# Reading an antibody interface on a BrnT toxin

The surface this antibody covers is a patch of strands and loops bordered by helices, with hydrophobic side chains lying among charged ones. It belongs to a BrnT family toxin from Alphaproteobacteria. The binder is an Fv, made of the variable domains of a heavy chain (HC) and a light chain (LC). Every structure here is predicted, and every binding outcome is inferred from those structures, with nothing measured.

Target sequence: MTFEWDGEKARANWAKHGVSFDLAEKFEFATALEYEDRDAIGEVRFVAVGLIGDRVYTMAYTERGEAVRVISLRYATRQEIRRYVENL

Starting design: VH: QVQLVQSGAEVKKPGASVKVSCKASGYNFTEYTINWVRQATGQGLEWMGWMLPVPGNTGYAQKFQGRVTMTRNTSISTAYMELSSLRSEDTAVYYCARSPIGLEEGDDDAFDVWGQGTTVTVSS VL: QSVLTQPPSVSAAPGQKVTISCSGSSSILGFNNVYWYQQLPGTAPKLLIYSNSNRPSGIPDRFSGSKSGTSATLGITGLQTGDEADYYCGTRVFNGTPISVFGGGTKLTVL

Backbone model:
Amino acid sequence: MTFEWDGEKARANWAKHGVSFDLAEKFEFATALEYEDRDAIGEVRFVAVGLIGDRVYTMAYTERGEAVRVISLRYATRQEIRRYVENL
Amino acid sequence: QVQLVQSGAEVKKPGASVKVSCKASGYNFTEYTINWVRQATGQGLEWMGWMLPVPGNTGYAQKFQGRVTMTRNTSISTAYMELSSLRSEDTAVYYCARSPIGLEEGDDDAFDVWGQGTTVTVSS
Amino acid sequence: QSVLTQPPSVSAAPGQKVTISCSGSSSILGFNNVYWYQQLPGTAPKLLIYSNSNRPSGIPDRFSGSKSGTSATLGITGLQTGDEADYYCGTRVFNGTPISVFGGGTKLTVL
Repeated sequence: MTFEWDGEKARANWAKHGVSFDLAEKFEFATALEYEDRDAIGEVRFVAVGLIGDRVYTMAYTERGEAVRVISLRYATRQEIRRYVENL
Repeated sequence: QVQLVQSGAEVKKPGASVKVSCKASGYNFTEYTINWVRQATGQGLEWMGWMLPVPGNTGYAQKFQGRVTMTRNTSISTAYMELSSLRSEDTAVYYCARSPIGLEEGDDDAFDVWGQGTTVTVSS
Repeated sequence: QSVLTQPPSVSAAPGQKVTISCSGSSSILGFNNVYWYQQLPGTAPKLLIYSNSNRPSGIPDRFSGSKSGTSATLGITGLQTGDEADYYCGTRVFNGTPISVFGGGTKLTVL
């Protein structure tokens, strides 16, 4: 699995959330809670709630061929953590 | 009230193993990691590792890799730390402490609640 | 050996102010929040300061924290004899996996 992103989005994500997109490669998809966040017409967007180390993160991404294109990466909210734990 | 209550003092011989328990109450056990920290007499705090109750992942300090096992039983909200091949320098007070598994605005992953400590004495 | 450096001891009279320093490398303190713990004699550590300067509920405002660059400071004003304790700074770092580190501790004596 490969990861890609727009450099300006990575810088904006760091400024807003304090999270580097480099962490995406450590994200545990196998145990993640995943769902589609579908826009009206156009690009399908996915949301995954999962582990990086001992913390829960939320990643928004799209699929580009076999690559994951990272849109945002942030710590999960308390509500997202509860849903994550309930679905394991 | 939020509380971590640990098992009682242990006296062990060199080469033995010890298993310390840490029972959580007053909060959702699955929303926090359990960390283990030890302190030899007159010494500082030494972090040993973290254990994530669901799904049970761990991360150990390099010094303890291969000798420590951290586990849990979520049905009784209890964490365990087992240290094997004990030596005299393992004589210490062992603490469990919790840290949140996610961060909201203003949060930190500091250890906000600690157990009372478990004294482990390793002597011949 | 601790990667966070604290003075081994400090002392001051009741009612006075004391500061306790905590220093580390830029890769440790430059990028990570600092927290402080108080350990009264014979007890478990208690969280005193988190996120560099925040106090948990129940910690009086005479305890303060700050961080600048690679140095953090715990300030204690209006010293009381009950403040005699060991004080530890700590942080978490991501080095392939999350790890926690503590300073060596500072013994506060209130004369």

Residues are numbered sequentially along each chain, not by an antibody scheme. Binder residues carry an HC or LC label, and unlabelled residues belong to the target. Each design is built on, and compared with, the best so far, called the reference.

## CDR-H3 beside target Arg55

HC Asp109Tyr is predicted to diminish binding. In the starting design, this CDR-H3 aspartate lies against Arg55 and forms a salt bridge with it. The tyrosine variant has no reliable pose, so its contacts are unknown, but losing the negative charge is a plausible cause. The starting design remains the reference.

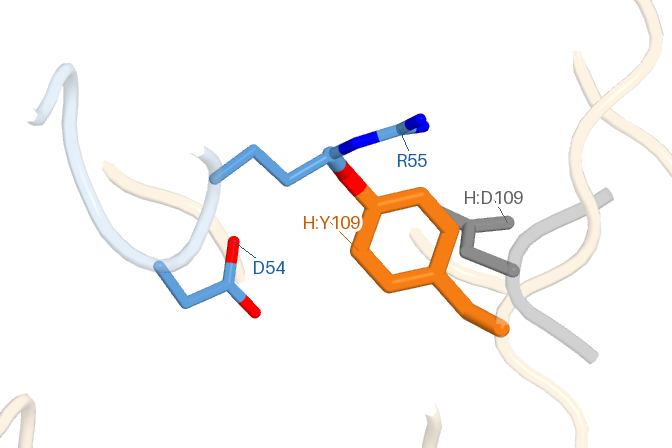
HC Asp109Tyr, with the old side chain in gray, the new one in orange, and target Asp54 and Arg55 in blue. In every panel, a dashed line is a polar contact in that particular model; the text follows the consensus of the predictions, so the two can differ.

## CDR-H2 and CDR-L3

With HC Pro55Trp + LC Gly96Glu, predicted affinity is about the same. The CDR-H2 proline rests on Leu51, while tryptophan also reaches Thr31 and Leu88 and hydrogen bonds to Tyr84. In CDR-L3, LC position 96 only grazes Lys26 with either residue. The broader contact brings no net benefit, and the pair is dropped.

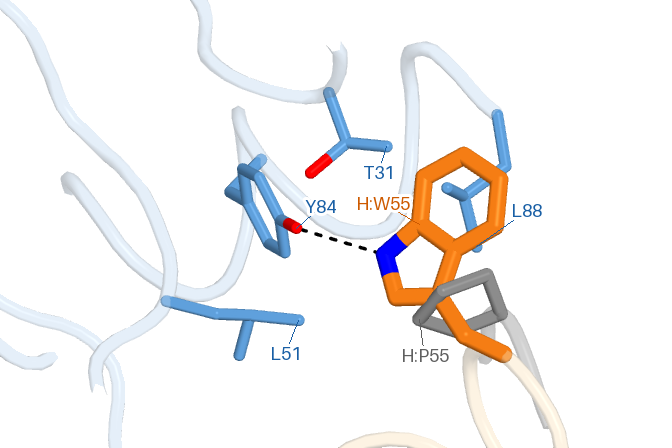
HC Pro55Trp with target Thr31, Leu51, Tyr84 and Leu88.

HC Val54Trp + LC Pro98Ala leaves predicted binding essentially unchanged. Tryptophan keeps valine's contact with Leu88 and adds Thr31 and Tyr84. Alanine gives up most of proline's packing on the Gly53–Asp54 loop, and CDR-H1 loses contact with Val85 and Arg82. Gains and losses may cancel, and neither substitution is kept.

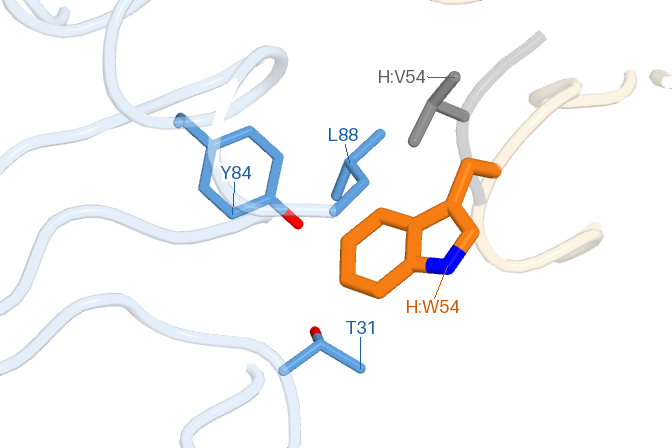
HC Val54Trp among target Thr31, Tyr84 and Leu88.

## Hydrophobic contacts of the heavy chain

HC Ile101Leu is predicted to boost binding, and this design becomes the reference. Either CDR-H3 residue makes a backbone-to-backbone hydrogen bond with Val56, on a target strand, and packs against both Val56 and the helical Ile81. Nearby, HC Leu103 loses its contact with Arg55. These contacts do not explain the gain, though leucine's different branching may fit the space better.

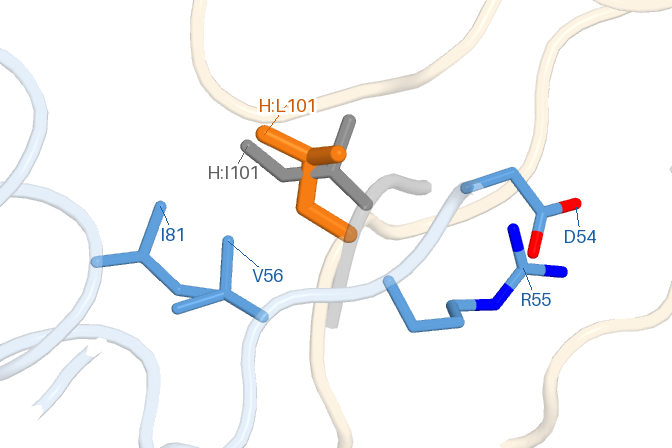
HC Ile101Leu with target Asp54, Arg55, Val56 and Ile81.

With HC Val54Asn, predicted affinity falls sharply. The valine sits against Val85 and Leu88, whereas the variant cannot be placed with confidence. A polar amide would probably shed water here without finding hydrogen bonds to replace it. Together with the tolerated tryptophan, this suggests that hydrophobic character matters more than size at this position. Valine stays.

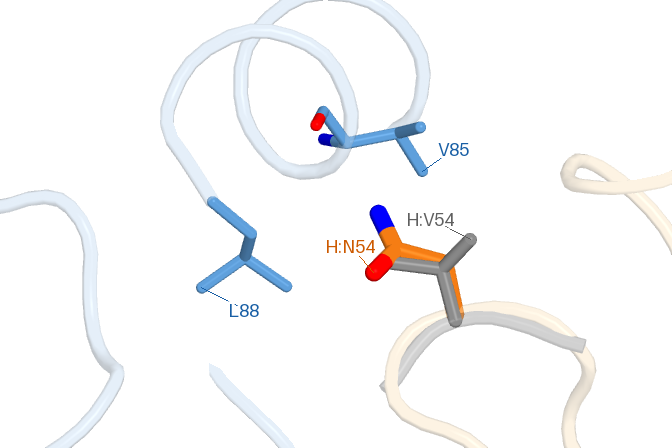
HC Val54Asn laid onto the reference pose, beside target Val85 and Leu88.

## CDR-H3 along target Tyr75 and Ala76

HC Leu103Gly is predicted to bind better and is carried forward. Leucine leans on Tyr75, while glycine gives up that contact and forms a main-chain hydrogen bond with Ala76. Elsewhere, HC Thr33 trades packing on Asp54 for a hydrogen bond to its backbone, and HC Glu104 loses one to the backbone of Arg78. Glycine's small size and conformational freedom may let the loop settle closer to the target.

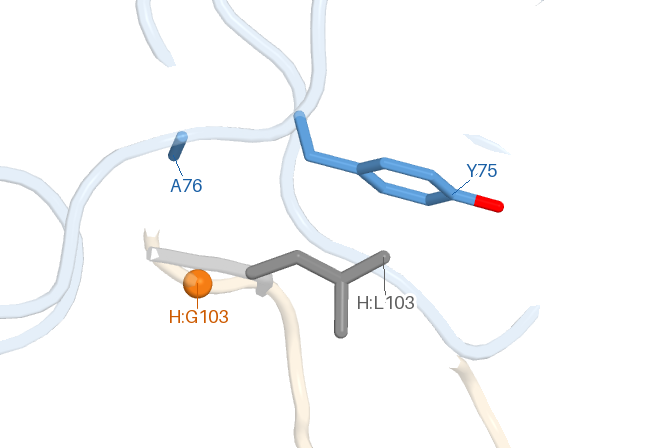
HC Leu103Gly next to target Tyr75 and Ala76.

## CDR-H1 and CDR-H2

For HC Thr30Leu + HC Leu52Val, predicted affinity increases, and both substitutions enter the reference. Their partners stay the same: Val85 for HC position 30, and Leu51 and Asp54 for HC position 52. HC Asn57 gains contact with Leu51, while HC Pro100 loses a backbone hydrogen bond to Arg55. Leucine may suit the nonpolar Val85 better than threonine does, and the smaller valine may ease CDR-H2 into place, but their effects cannot be separated.

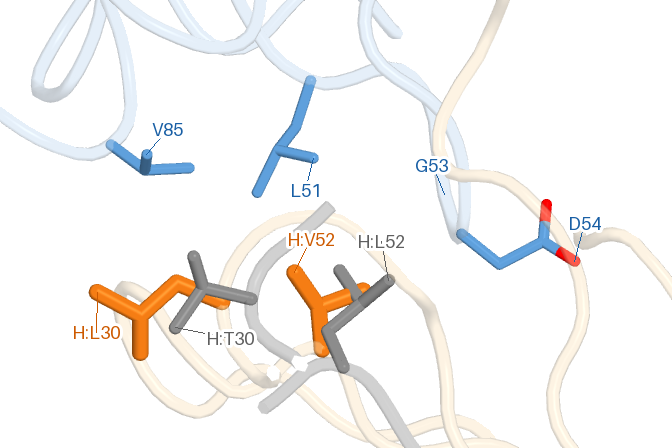
HC Thr30Leu + HC Leu52Val with target Leu51, Gly53, Asp54 and Val85.

## The CDR3 loops

HC Gly102Glu + HC Gly103Leu is much less likely to bind, by the model. The original HC Gly102 only brushes the target, whereas glutamate packs against Arg78 and Ile81 and forms a salt bridge with Arg78. Leucine meets Arg55 and Tyr75. However, the backbone bond to Ala76 disappears, as do those from HC Leu101 to Val56 and from HC Thr33 to Asp54. The added bulk probably shifts the loop at a cost the new contacts cannot repay. Both glycines stay.

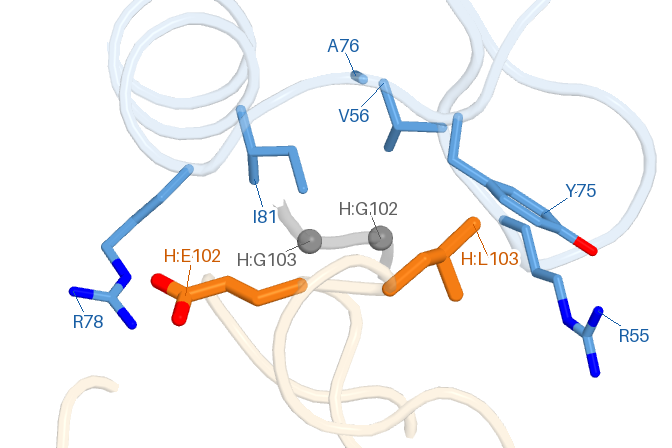
HC Gly102Glu + HC Gly103Leu with target Arg55, Val56, Tyr75, Ala76, Arg78 and Ile81.

HC Pro100Gln + LC Arg92Ser is predicted to diminish binding greatly and is set aside. In the reference, the proline lightly touches Asp54 and Arg55, and the arginine forms a salt bridge with Asp54. No dependable pose emerges for the variant. The missing charge, a CDR-H3 loosened by losing proline, or both could be responsible.

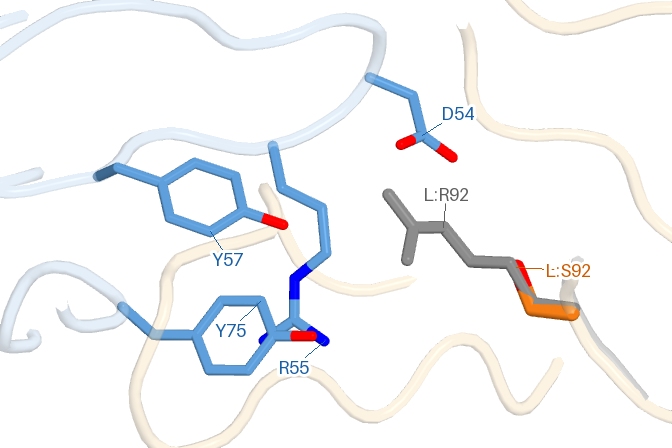
LC Arg92Ser laid onto the reference pose, with target Asp54, Arg55, Tyr57 and Tyr75.

With HC Gly103Ser + LC Gly96Leu, predicted affinity decreases steeply, so the reference stands. The HC glycine bonds to the Ala76 backbone and the LC glycine skims Lys26, but the variant's placement is uncertain. Even serine may be too restrictive at HC position 103. LC position 96 accepted glutamate in an earlier pair, although that does not clear leucine of blame.

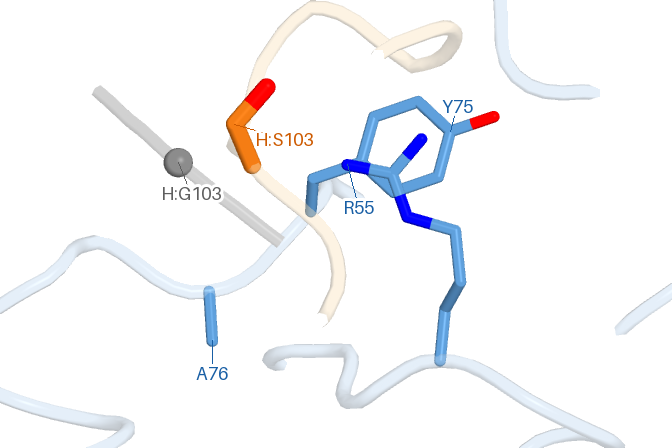
HC Gly103Ser laid onto the reference pose, near target Arg55, Tyr75 and Ala76.

## Around target Leu51 and Trp14

HC Pro55Thr makes the design more likely to bind, by the model, and joins the reference. Proline here contacts Thr31 and Leu51, while threonine keeps only Leu51. The neighboring HC Val54 gains packing on Val85, and HC Asn57 loses its contact with Leu51. Removing proline's ring may let CDR-H2 adjust. Since the earlier tryptophan pair brought no gain, threonine's modest size may also matter.

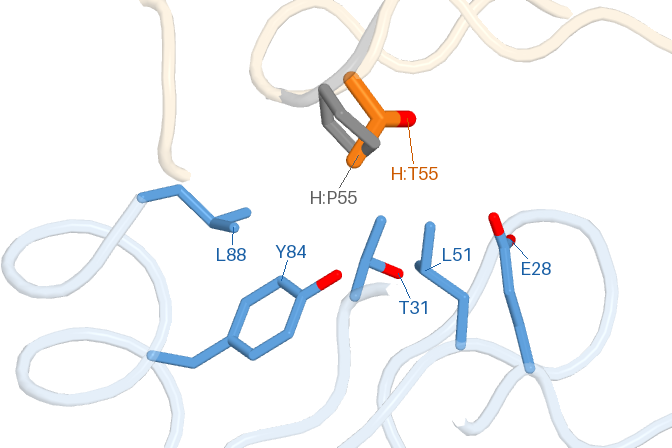
HC Pro55Thr with target Glu28, Thr31, Leu51, Tyr84 and Leu88.

After LC Phe31Ser, predicted affinity holds about level. The CDR-L1 phenylalanine rests against Trp14, on a target helix, and serine finds no lasting partner. This aromatic contact therefore seems to contribute little. With nothing gained, phenylalanine is retained.

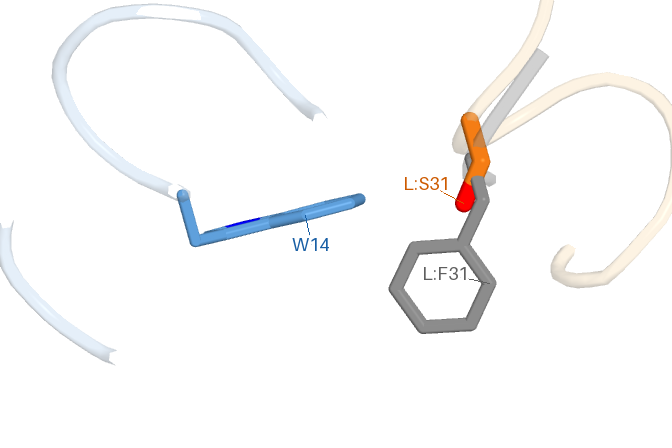
LC Phe31Ser beside target Trp14.

## Around target Asp54 and Arg55

HC Gly102Leu + HC Asp109Leu is predicted to bind worse and is not kept. At HC position 102, glycine's glancing contacts give way to a backbone hydrogen bond with Val56. At HC position 109, leucine loses the Arg55 salt bridge and makes no consistent contact. Hydrogen bonds from HC Thr33 to Asp54 and from HC Asn57 to Glu28 also vanish. The result agrees with HC Asp109Tyr in pointing to a need for negative charge, though bulk at HC position 102 may contribute.

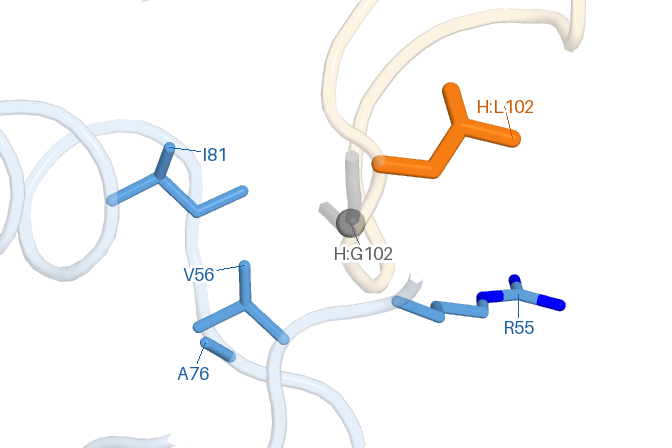
HC Gly102Leu with target Arg55, Val56, Ala76 and Ile81.

With LC Arg92Met, predicted affinity falls a long way. Arginine pairs with Asp54 despite lying near the positive Arg55, while methionine makes no stable contact. Methionine is also long and flexible but uncharged, so this single substitution suggests that the salt bridge far outweighs the nearby repulsion. Arginine remains.

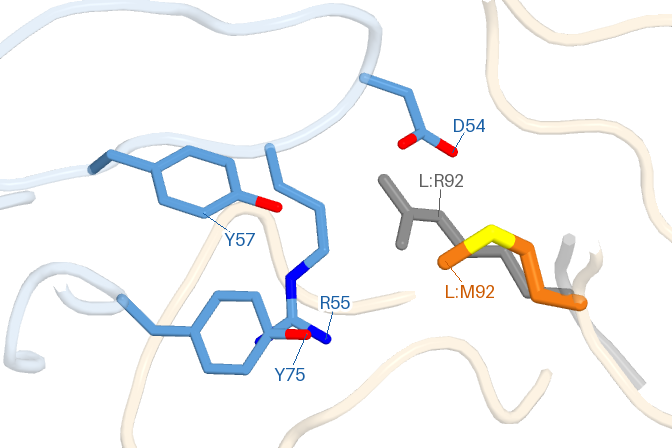
LC Arg92Met with target Asp54, Arg55, Tyr57 and Tyr75.

## CDR-H3 near target His17

HC Glu105Asn is predicted to bind about as well as the reference and is not carried forward. Glutamate lies against His17, whereas asparagine just reaches Tyr75. The backbone bond between HC Gly103 and Ala76 is also lost without evident cost, so that bond alone may not explain glycine's earlier benefit.

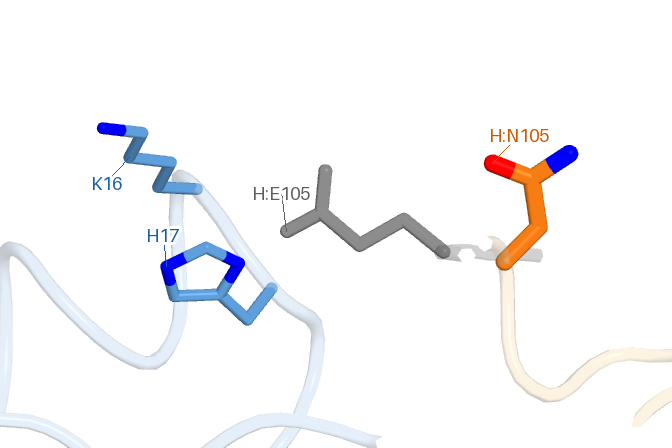
HC Glu105Asn near target Lys16 and His17.

## The whole interface

The best design overall carries HC Thr30Leu + HC Leu52Val + HC Pro55Thr + HC Ile101Leu + HC Leu103Gly, with the light chain unchanged. It is predicted to bind far better than the starting design, and its interface is modelled with confidence.

Final design: VH: QVQLVQSGAEVKKPGASVKVSCKASGYNFLEYTINWVRQATGQGLEWMGWMVPVTGNTGYAQKFQGRVTMTRNTSISTAYMELSSLRSEDTAVYYCARSPLGGEEGDDDAFDVWGQGTTVTVSS VL: QSVLTQPPSVSAAPGQKVTISCSGSSSILGFNNVYWYQQLPGTAPKLLIYSNSNRPSGIPDRFSGSKSGTSATLGITGLQTGDEADYYCGTRVFNGTPISVFGGGTKLTVL

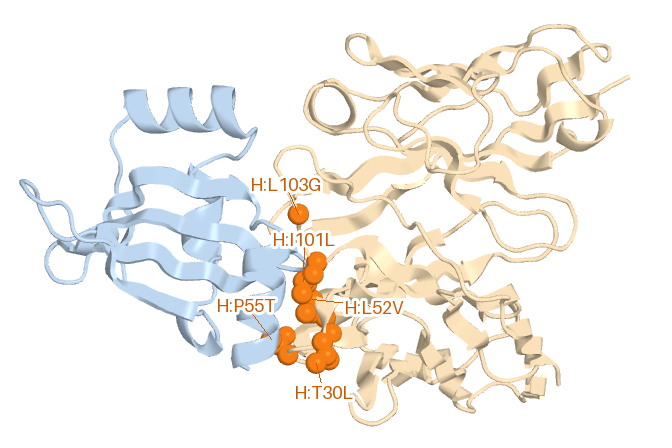
The final complex, with the target in pale blue, the binder in pale orange, and side chains that differ from the start as orange spheres.

Against this target, the predictions favor complementary charges at Asp54 and Arg55, supplied by LC Arg92 and HC Asp109 respectively. Around these salt bridges, HC Trp50 and LC Pro98 cover the Gly53–Asp54 loop, and LC Phe94 lies against Leu23, Lys26 and Ile52, though none of these binder residues is tested alone.

They also favor well-fitted aliphatic side chains on the target's hydrophobic surface: HC Leu101 against Val56 and Ile81, and HC Val54 against Val85 and Leu88. HC Leu30 and HC Val52 are favored as a pair, and the compact HC Thr55 is preferred to proline beside Leu51. Where CDR-H3 passes Ala76, the predictions favor glycine at HC position 103 and, on the weaker evidence of paired substitutions, at HC position 102.

The changes to avoid, by the model, are neutralizing LC Arg92 or HC Asp109, putting a polar residue such as asparagine at HC position 54, and crowding the CDR-H3 glycines. A larger side chain that touches more of the target is not enough to raise predicted affinity.